# Questions for a Minibinder on Bacterial Ribosomal Protein uL18

The target is the large ribosomal subunit protein uL18, from Bacteria.

Target sequence: MATARDRKRKKIRAKISGTSTRPRLSVFKSNTAIYAQLIDDEKASTLVSASGSDAGKVGQEIAKKAIAKKINKIVFDRGGYIYTGKILALAEGARKAGLKF

Starting binder sequence: SEEEEEEERRLLRKLRSFAQMIKEHRPSRRNIEEIFIGILENYEPRVWKKVFPGVSSKKEAFERFMRLISQ

Folding the sequences together gives this model.
């Protein structure tokens, strides 16, 4: 039976979404660089972004840009990355600079 | 299946965000490829072969993605 439980799991997994006042923090990384975006999924637009080789500094930079636009709460989208290493450093940098998540 | 359709939608959203990042930051082709391959590694081949019909490898999917975003 494709059950209420299956529908509930699908609903739970789909709840990561960004708005203009609480955007989604999306991250991409390569061996040499890390890229971060704050996304309004309702408008399908990027509100601010940052990139660089130092994950902590990228986190600080995207947080500073967000705060300049009066955005201090976000939803973090780990997007298939493990929450260690560079991803953790980016998140810590963003939190230290004032983002709440 | 319903799970595969949901994973397909997640992959499509991730790739749309990635295309926007590429426009904004103009990363090197090598960096784009590394990130793209890494994204696909999180999905079963059945899922990303639906997004890129007819490809036989992640590399071929990457070549198709690059053509799509250059238009």
């Amino acid at each position: 039976m494709a059950t209420a439980r299956d529908r509930k799991r699908k609903k739970i997994r789909a709840k990561i979404s960004g708005t203009s006042t609480r955007p989604r923090l999306s991250v991409f990384k390569s061996n040499t660089a890390i890229y971060a975006q704050l996304i309004d999924d309702e408008k399908a637009s990027t509100l601010v972004s940052a990139s660089g080789s130092d994950a902590g500094k990228v986190g600080q930079e995207i947080a500073k840009k967000a705060i300049a636009k009066k955005i201090n709460k976000i939803v973090f989208d780990r997007g298939g990355y493990i929450y260690t290493g560079k991803i953790l450093a980016l998140a810590e940098g963003a939190r230290k600079a004032g983002l709440k998540f | 299946s319903e799970e595969e359709e949901e994973e397909e939608r997640r992959l499509l959203r991730k790739l749309r965000s990635f295309a926007q990042m590429i426009k904004e930051h103009r990363p090197s082709r090598r960096n784009i490829e590394e990130i793209f391959i890494g994204i696909l590694e999180n999905y079963e081949p059945r899922v990303w072969k639906k997004v890129f019909p007819g490809v036989s490898s992640k590399k071929e999917a990457f070549e198709r993605f690059m053509r799509l975003i250059s238009q």

Every structure and every binding effect below was computed, with a model judging the interface; nothing was measured.

## I22→V

The starting binder is our first parent. I22 sits in its helix 1. Would you expect the I22→V mutation to improve binding to the target, or to spoil it?

It tends to improve it, by prediction, so V22 joins the parent. Yet neither I22 nor V22 has a steady contact with the target. Around them, the binder's R13 gives up a salt bridge with target D77 and rests against D41 instead, while S17 and N42 lose their contacts with F28 and G80. These contacts do not explain the gain.

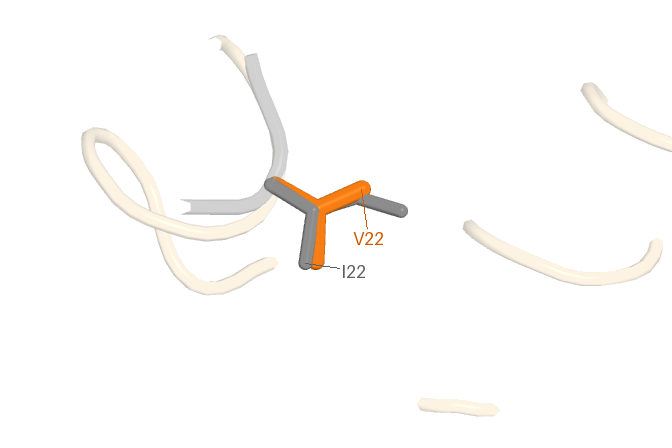
Close-up of I22→V, with the old side chain in gray and the new one in orange; target residues are blue in these views, but none is close enough to be drawn here. These views use one predicted model apiece and draw its polar contacts as dashes; the discussion ignores those that don't recur across predictions.

## K14→R

Now take K14, also in helix 1. If the parent acquires K14→R, which way does binding move?

Upward, most likely, and R14 is carried forward. K14 bonds to the backbone of target V27 and lies against F28. R14 keeps both contacts and adds hydrogen bonds to S26 and to the backbone of G79, which it also touches. Elsewhere, R13 loses its contact with D41 and Q20 its bond to the backbone of T46. A likely reason for the gain is that arginine's larger charged group can make more hydrogen bonds than lysine's.

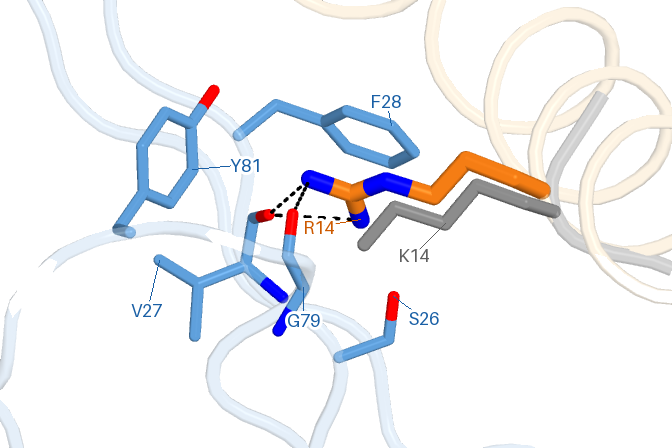
Close-up of K14→R, with target residues S26, V27, F28, G79 and Y81.

## I35→N

Cross to helix 2. What happens to affinity for the target when I35→N is introduced into the binder?

Predicted affinity falls, and steeply, so the parent stays as it is. I35 lies against target F28, K29, S30 and Y35. With N35, the model no longer settles on a dependable placement for the binder, so there are no new contacts to read. The probable trouble is polarity: asparagine is a poor replacement for a greasy side chain between the aromatic rings of F28 and Y35.

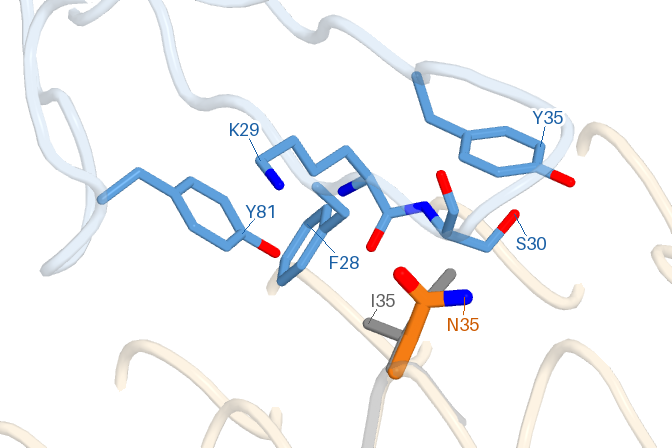
Close-up of I35→N, the variant laid onto the earlier design's pose, with target residues F28, K29, S30, Y35 and Y81.

## I39→L

Further along helix 2 is I39. Does the binder bind the target better with I39→L?

No, about the same, according to the model, and I39 is kept. Both side chains press on target F28. Isoleucine and leucine are equally nonpolar and have the same number of atoms, which probably explains why the swap matters so little.

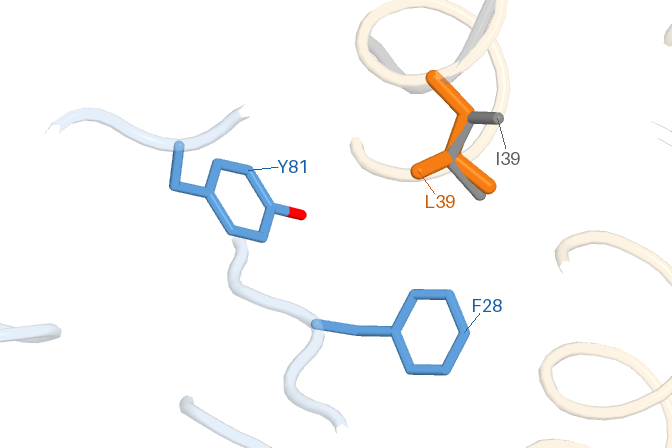
Close-up of I39→L, with target residues F28 and Y81.

## P27→A

P27 belongs to the loop between the helices. True or false: P27→A would boost the binder's affinity for the target?

False; predicted affinity goes down, and the parent keeps its proline. P27 sits against target Y35, and A27 still does. The list of contacts is therefore unchanged and cannot account for the loss. Perhaps the smaller alanine simply covers less of the tyrosine.

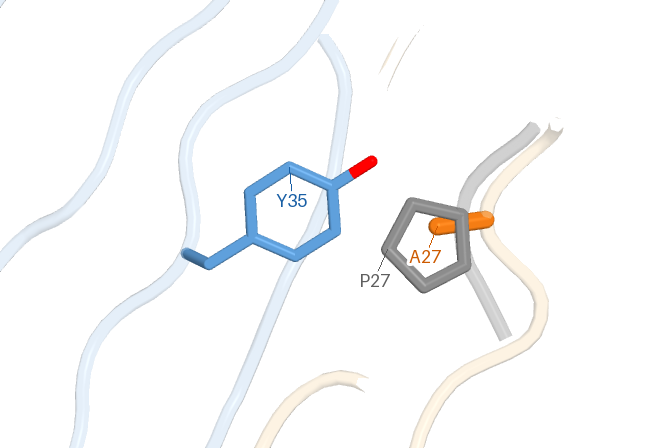
Close-up of P27→A, with target residue Y35.

## E6→D/R14→N

Here two helix 1 residues change together. Does the double mutation E6→D/R14→N tend to improve or spoil binding to the target?

It tends to spoil it, the model suggests, and neither change is kept. Position 6 has no steady target contact before or after. R14 loses much more: its hydrogen bonds to S26 and to the backbones of V27 and G79 vanish, and N14 merely grazes R24 and F28. The binder's M21 also comes away from F28. Asparagine is shorter than arginine and carries no charge, a plausible reason for the lost bonds, though the pair was not tested apart.

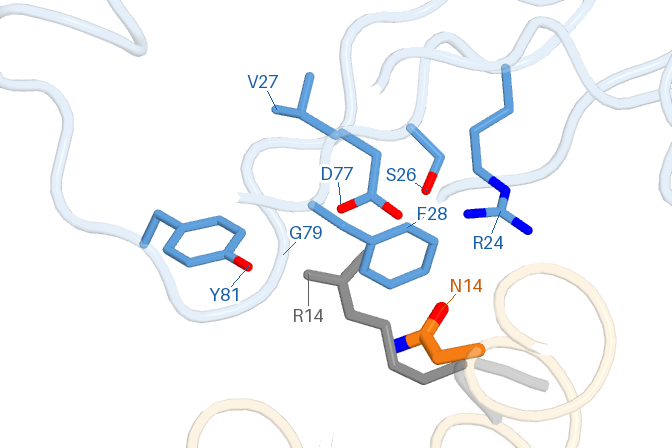
Close-up of R14→N, with target residues R24, S26, V27, F28, D77, G79 and Y81.

## R13→N/H25→P

Suppose the parent acquires R13→N/H25→P, one mutation near the middle of helix 1 and one near its end. Which direction would binding move?

Sharply downward, most likely, and the parent is unchanged. The binder's R13 forms salt bridges with target D41 and D77 and bonds to the backbone of I16. H25 touches Y35, S49, A50 and S51, with hydrogen bonds to both serines. N13 and P25 have no steady contact at all. Asparagine lacks the charge for a salt bridge, and proline fits poorly inside a helix; either could contribute, and this mutant cannot say how much.

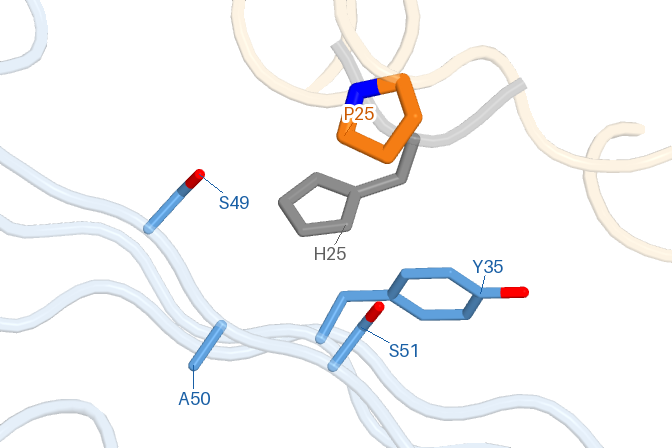
Close-up of H25→P, with target residues Y35, S49, A50 and S51.

## Q20→L/E34→T

What happens to affinity when Q20→L/E34→T is introduced, with one mutation in each helix?

Affinity falls, by the model's estimate, and both original residues stay. Q20 bonds to target T46 and to the backbone of A44; L20 rests on I39 instead. E34 touches S30 and N31 and bonds to N31, whereas T34 has no steady contact. Leucine's side chain cannot form hydrogen bonds and threonine's is shorter than glutamate's, which may explain the losses. The blame cannot be divided between them.

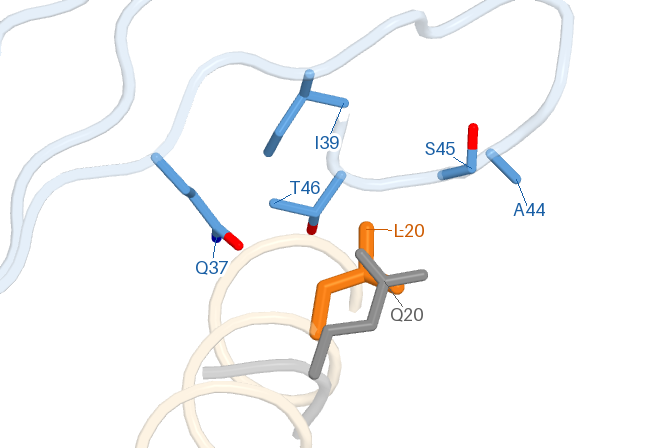
Close-up of Q20→L, with target residues Q37, I39, A44, S45 and T46.

## R13→W/M21→Y

Two helix 1 residues gain aromatic rings here. Does the binder bind the target better with R13→W/M21→Y?

No, far worse, in the model's view, so the parent holds. W13 still bonds to the backbone of target I16 and touches K15, R24 and D41, but the salt bridges to D41 and D77 are gone. Y21 keeps Y35 and trades F28 for Q37. The binder's R16 picks up a salt bridge with D41, while H25 loses several contacts. Tryptophan's lack of charge is one likely cost, but the two mutations are not separated.

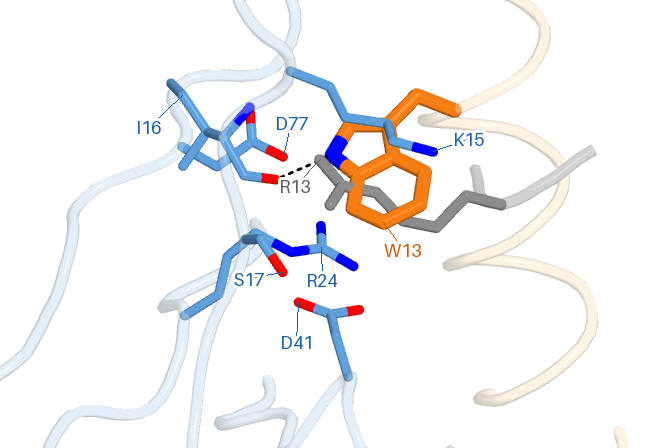
Close-up of R13→W, with target residues K15, I16, S17, R24, D41 and D77.

## E7→L/R10→K

Move toward the start of helix 1. True or false: E7→L/R10→K would boost the binder's affinity for the target?

False; predicted affinity stays level, and the pair is not adopted. E7 only brushes the target's R13, and the binder's R10 sits near that same arginine, like charge facing like. L7 and K10 have no steady contact. With so little at stake in the parent, a flat result is unsurprising.

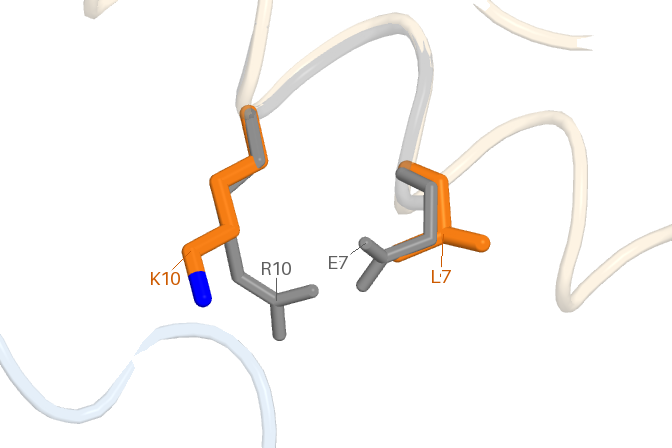
Close-up of E7→L/R10→K, the old binder laid onto the new pose, with no target residue close enough to be drawn.

## E34→W

E34 returns, this time alone. Does E34→W tend to improve or spoil binding to the target?

It tends to spoil it badly, the model predicts, and E34 remains. The glutamate rests on target S30 and N31 and bonds to N31, both through its side chain and at its backbone. With W34, no trustworthy placement emerges. Tryptophan is bulky and mostly nonpolar, probably a bad match for these two small polar residues.

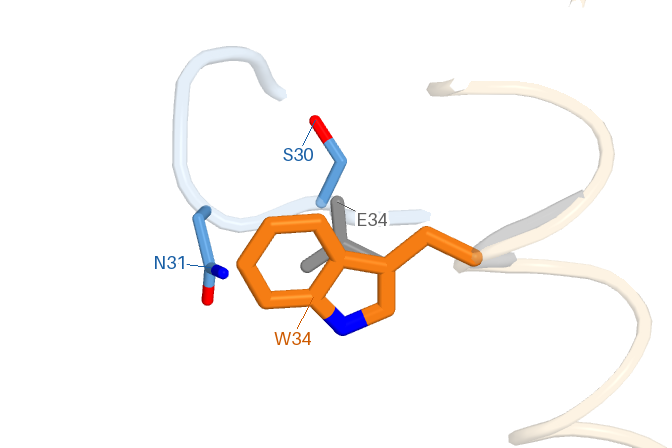
Close-up of E34→W, the variant laid onto the earlier design's pose, with target residues S30 and N31.

## P27→Y

Back to the loop. In a hypothetical where the parent acquires P27→Y, which direction would binding move?

Downward, most likely, and by a wide margin; P27 stays. The proline lies against target Y35, but with Y27 the model loses confidence in where the binder sits. Tyrosine is much larger than proline, so crowding is a fair guess. Alanine, smaller than proline, was also predicted to be worse here, which suggests that an intermediate size suits this spot.

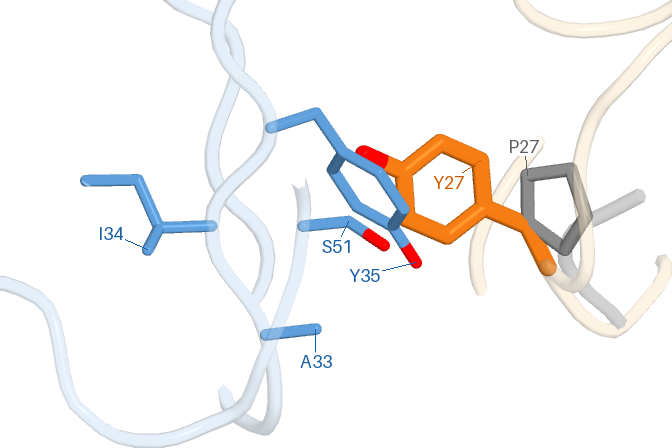
Close-up of P27→Y, the variant laid onto the earlier design's pose, with target residues A33, I34, Y35 and S51.

## M21→W

What happens to affinity for the target when M21→W is introduced into helix 1?

Affinity drops far, by prediction, and the methionine is retained. M21 nestles against target F28 and Y35. The W21 mutant yields no reliable pose, so its contacts cannot be compared. Tryptophan is nonpolar enough for this neighborhood, but it is larger and more rigid than methionine, and that may be the difficulty.

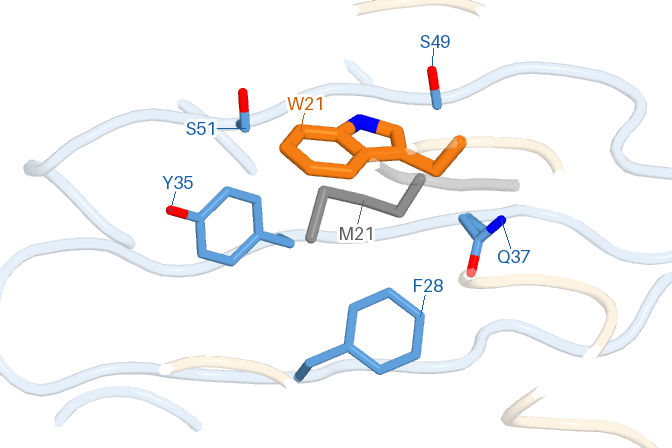
Close-up of M21→W, with target residues F28, Y35, Q37, S49 and S51.

## E24→M

Near the end of helix 1, does the binder bind the target better with E24→M?

No, about the same, as far as the model can tell, and E24 is kept. In the current parent, E24 just grazes target S49. M24 settles on T46 instead, and the binder's Q20 gains a hydrogen bond to that residue's backbone. These additions bring no predicted benefit, and the contacts do not show why.

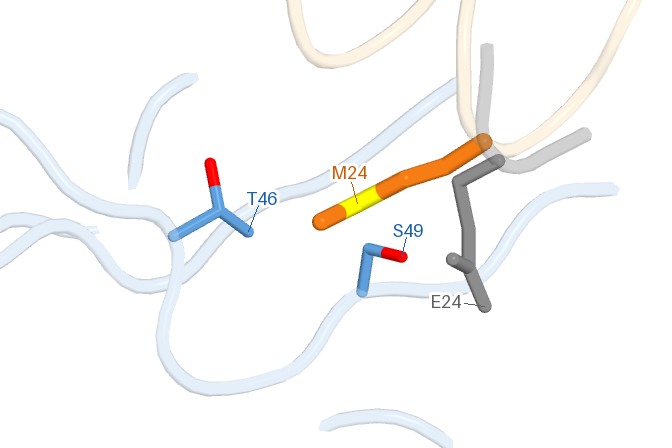
Close-up of E24→M, with target residues T46 and S49.

## F18→R

True or false: F18→R, in the middle of helix 1, would boost the binder's affinity for the target?

False; predicted affinity goes down, and heavily, so F18 stays. The phenylalanine packs against target F28, one aromatic ring near another. With R18, the model finds no binding arrangement it can stand behind. A charged side chain is probably unwelcome in this aromatic contact, especially with the target's own R24 in the neighborhood.

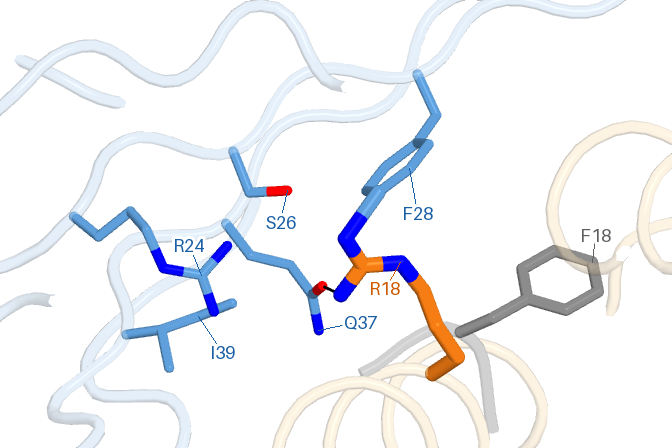
Close-up of F18→R, with target residues R24, S26, F28, Q37 and I39.

## E34→Q

One more look at E34 in helix 2. Does E34→Q tend to improve binding to the target, or to spoil it?

It seems to do neither, by the model's reckoning, and the parent keeps its glutamate. Q34 still touches target S30 and N31 and still bonds to the backbone of N31; only the bond to N31's side chain goes. Glutamine is nearly the same size as glutamate but uncharged, so the negative charge is probably not essential here.

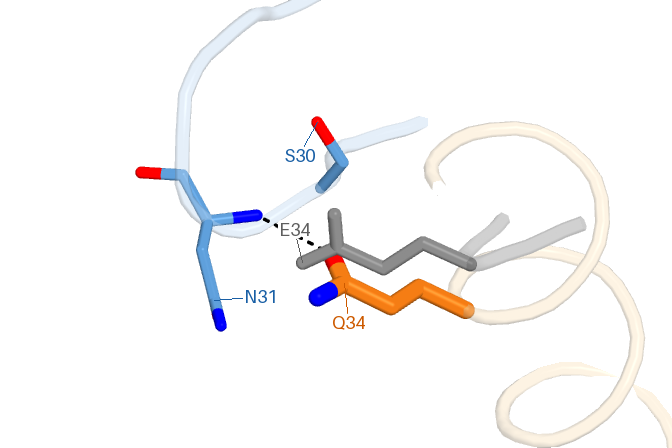
Close-up of E34→Q, with target residues S30 and N31.

## E7→F

If the parent acquires E7→F, near the start of helix 1, which way does binding move?

Probably nowhere; the prediction stays flat, and E7 is kept. The glutamate only skims the target's R13, and F7 has no steady contact. Trading a charge for an aromatic ring likely changes little where the side chain hardly meets the target.

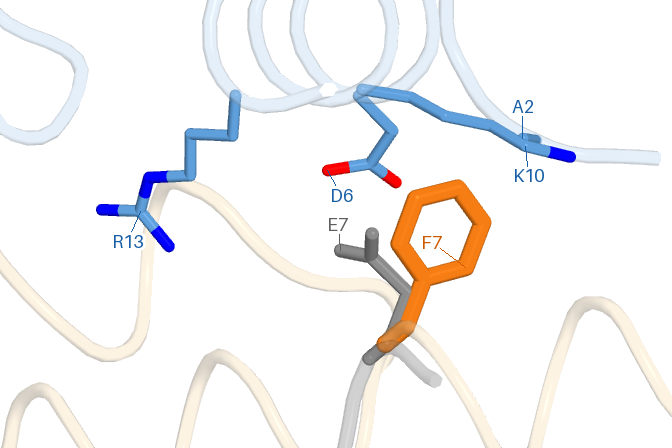
Close-up of E7→F, with target residues A2, D6, K10 and R13.

## E7→D/S17→D

Both mutations now place an aspartate in helix 1. What happens to affinity when E7→D/S17→D is introduced?

Affinity rises, the model predicts, and both aspartates enter the parent. D7 has no steady contact. D17 keeps S17's touch on target F28 and its backbone hydrogen bond to Q37, then adds a salt bridge with R24 and contact with I39. Nearby, the binder's R16 gains a salt bridge with D41 and rests on A44. Opposite charges meeting at R24 offer a likely reason, though the two mutations were never tried separately.

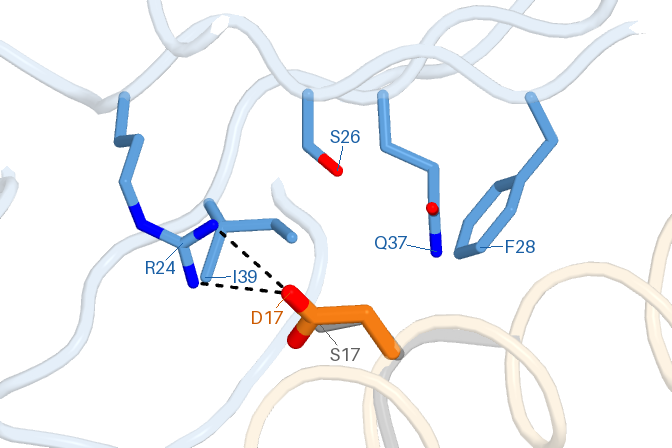
Close-up of S17→D, with target residues R24, S26, F28, Q37 and I39.

## E3→N

Finally, go almost to the tip of helix 1. Does the binder bind the target better with E3→N?

No, about the same, on the model's estimate, and E3 remains. Neither E3 nor N3 has a steady contact with the target, so there is little for the mutation to disturb.

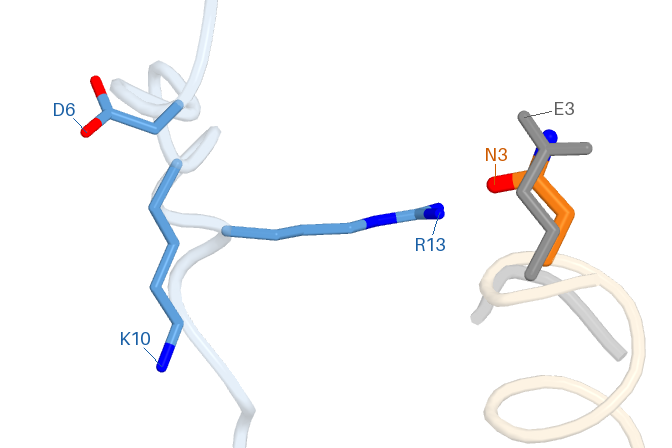
Close-up of E3→N, with target residues D6, K10 and R13.

## The best design

Which binder comes out on top? It is the E7→D/S17→D mutant, which also carries I22→V and K14→R. It is predicted to bind far better than the starting binder.

Best binder sequence: SEEEEEDERRLLRRLRDFAQMVKEHRPSRRNIEEIFIGILENYEPRVWKKVFPGVSSKKEAFERFMRLISQ

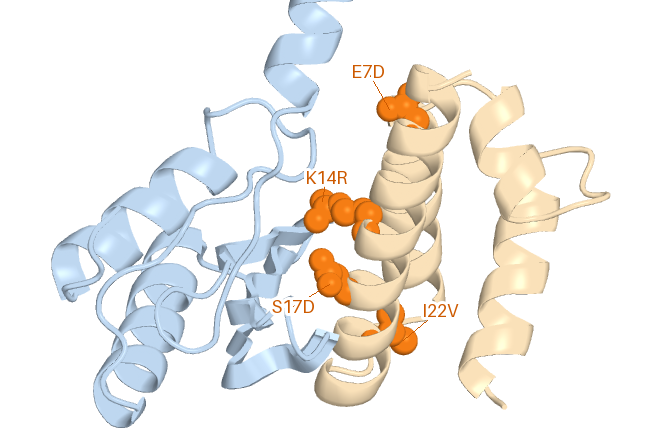
The whole final complex, with the target in pale blue, the binder in pale orange, and the side chains that differ from the start as orange spheres.

## What does this target want from a binder?

The predictions favor a nonpolar center. F18, M21, I35 and I39 gather around target F28, with M21 and I35 also reaching Y35. Leucine serves as well as isoleucine at 39, but a polar residue at 35, a charge at 18 or a bulky tryptophan at 21 is expected to cost a great deal. In the loop, proline looks better than either smaller alanine or larger tyrosine.

Around that center, they favor charged and polar side chains. Arginine at 14 outdoes lysine, reaching S26 and the backbones of V27 and G79. R13 pairs with D41 and D77, and D17 with R24. Q20 and H25 supply hydrogen bonds to the strands. The evidence at 13, 17, 20 and 25 comes only from paired mutations, so those lessons are tentative. At 34, glutamate or glutamine suits S30 and N31, while tryptophan does not.

Where contact is slight or absent, as at positions 3, 7 and 24, the swaps tried alone change little. I22→V is the reminder to stay humble: it is predicted to help, and the contacts do not say why.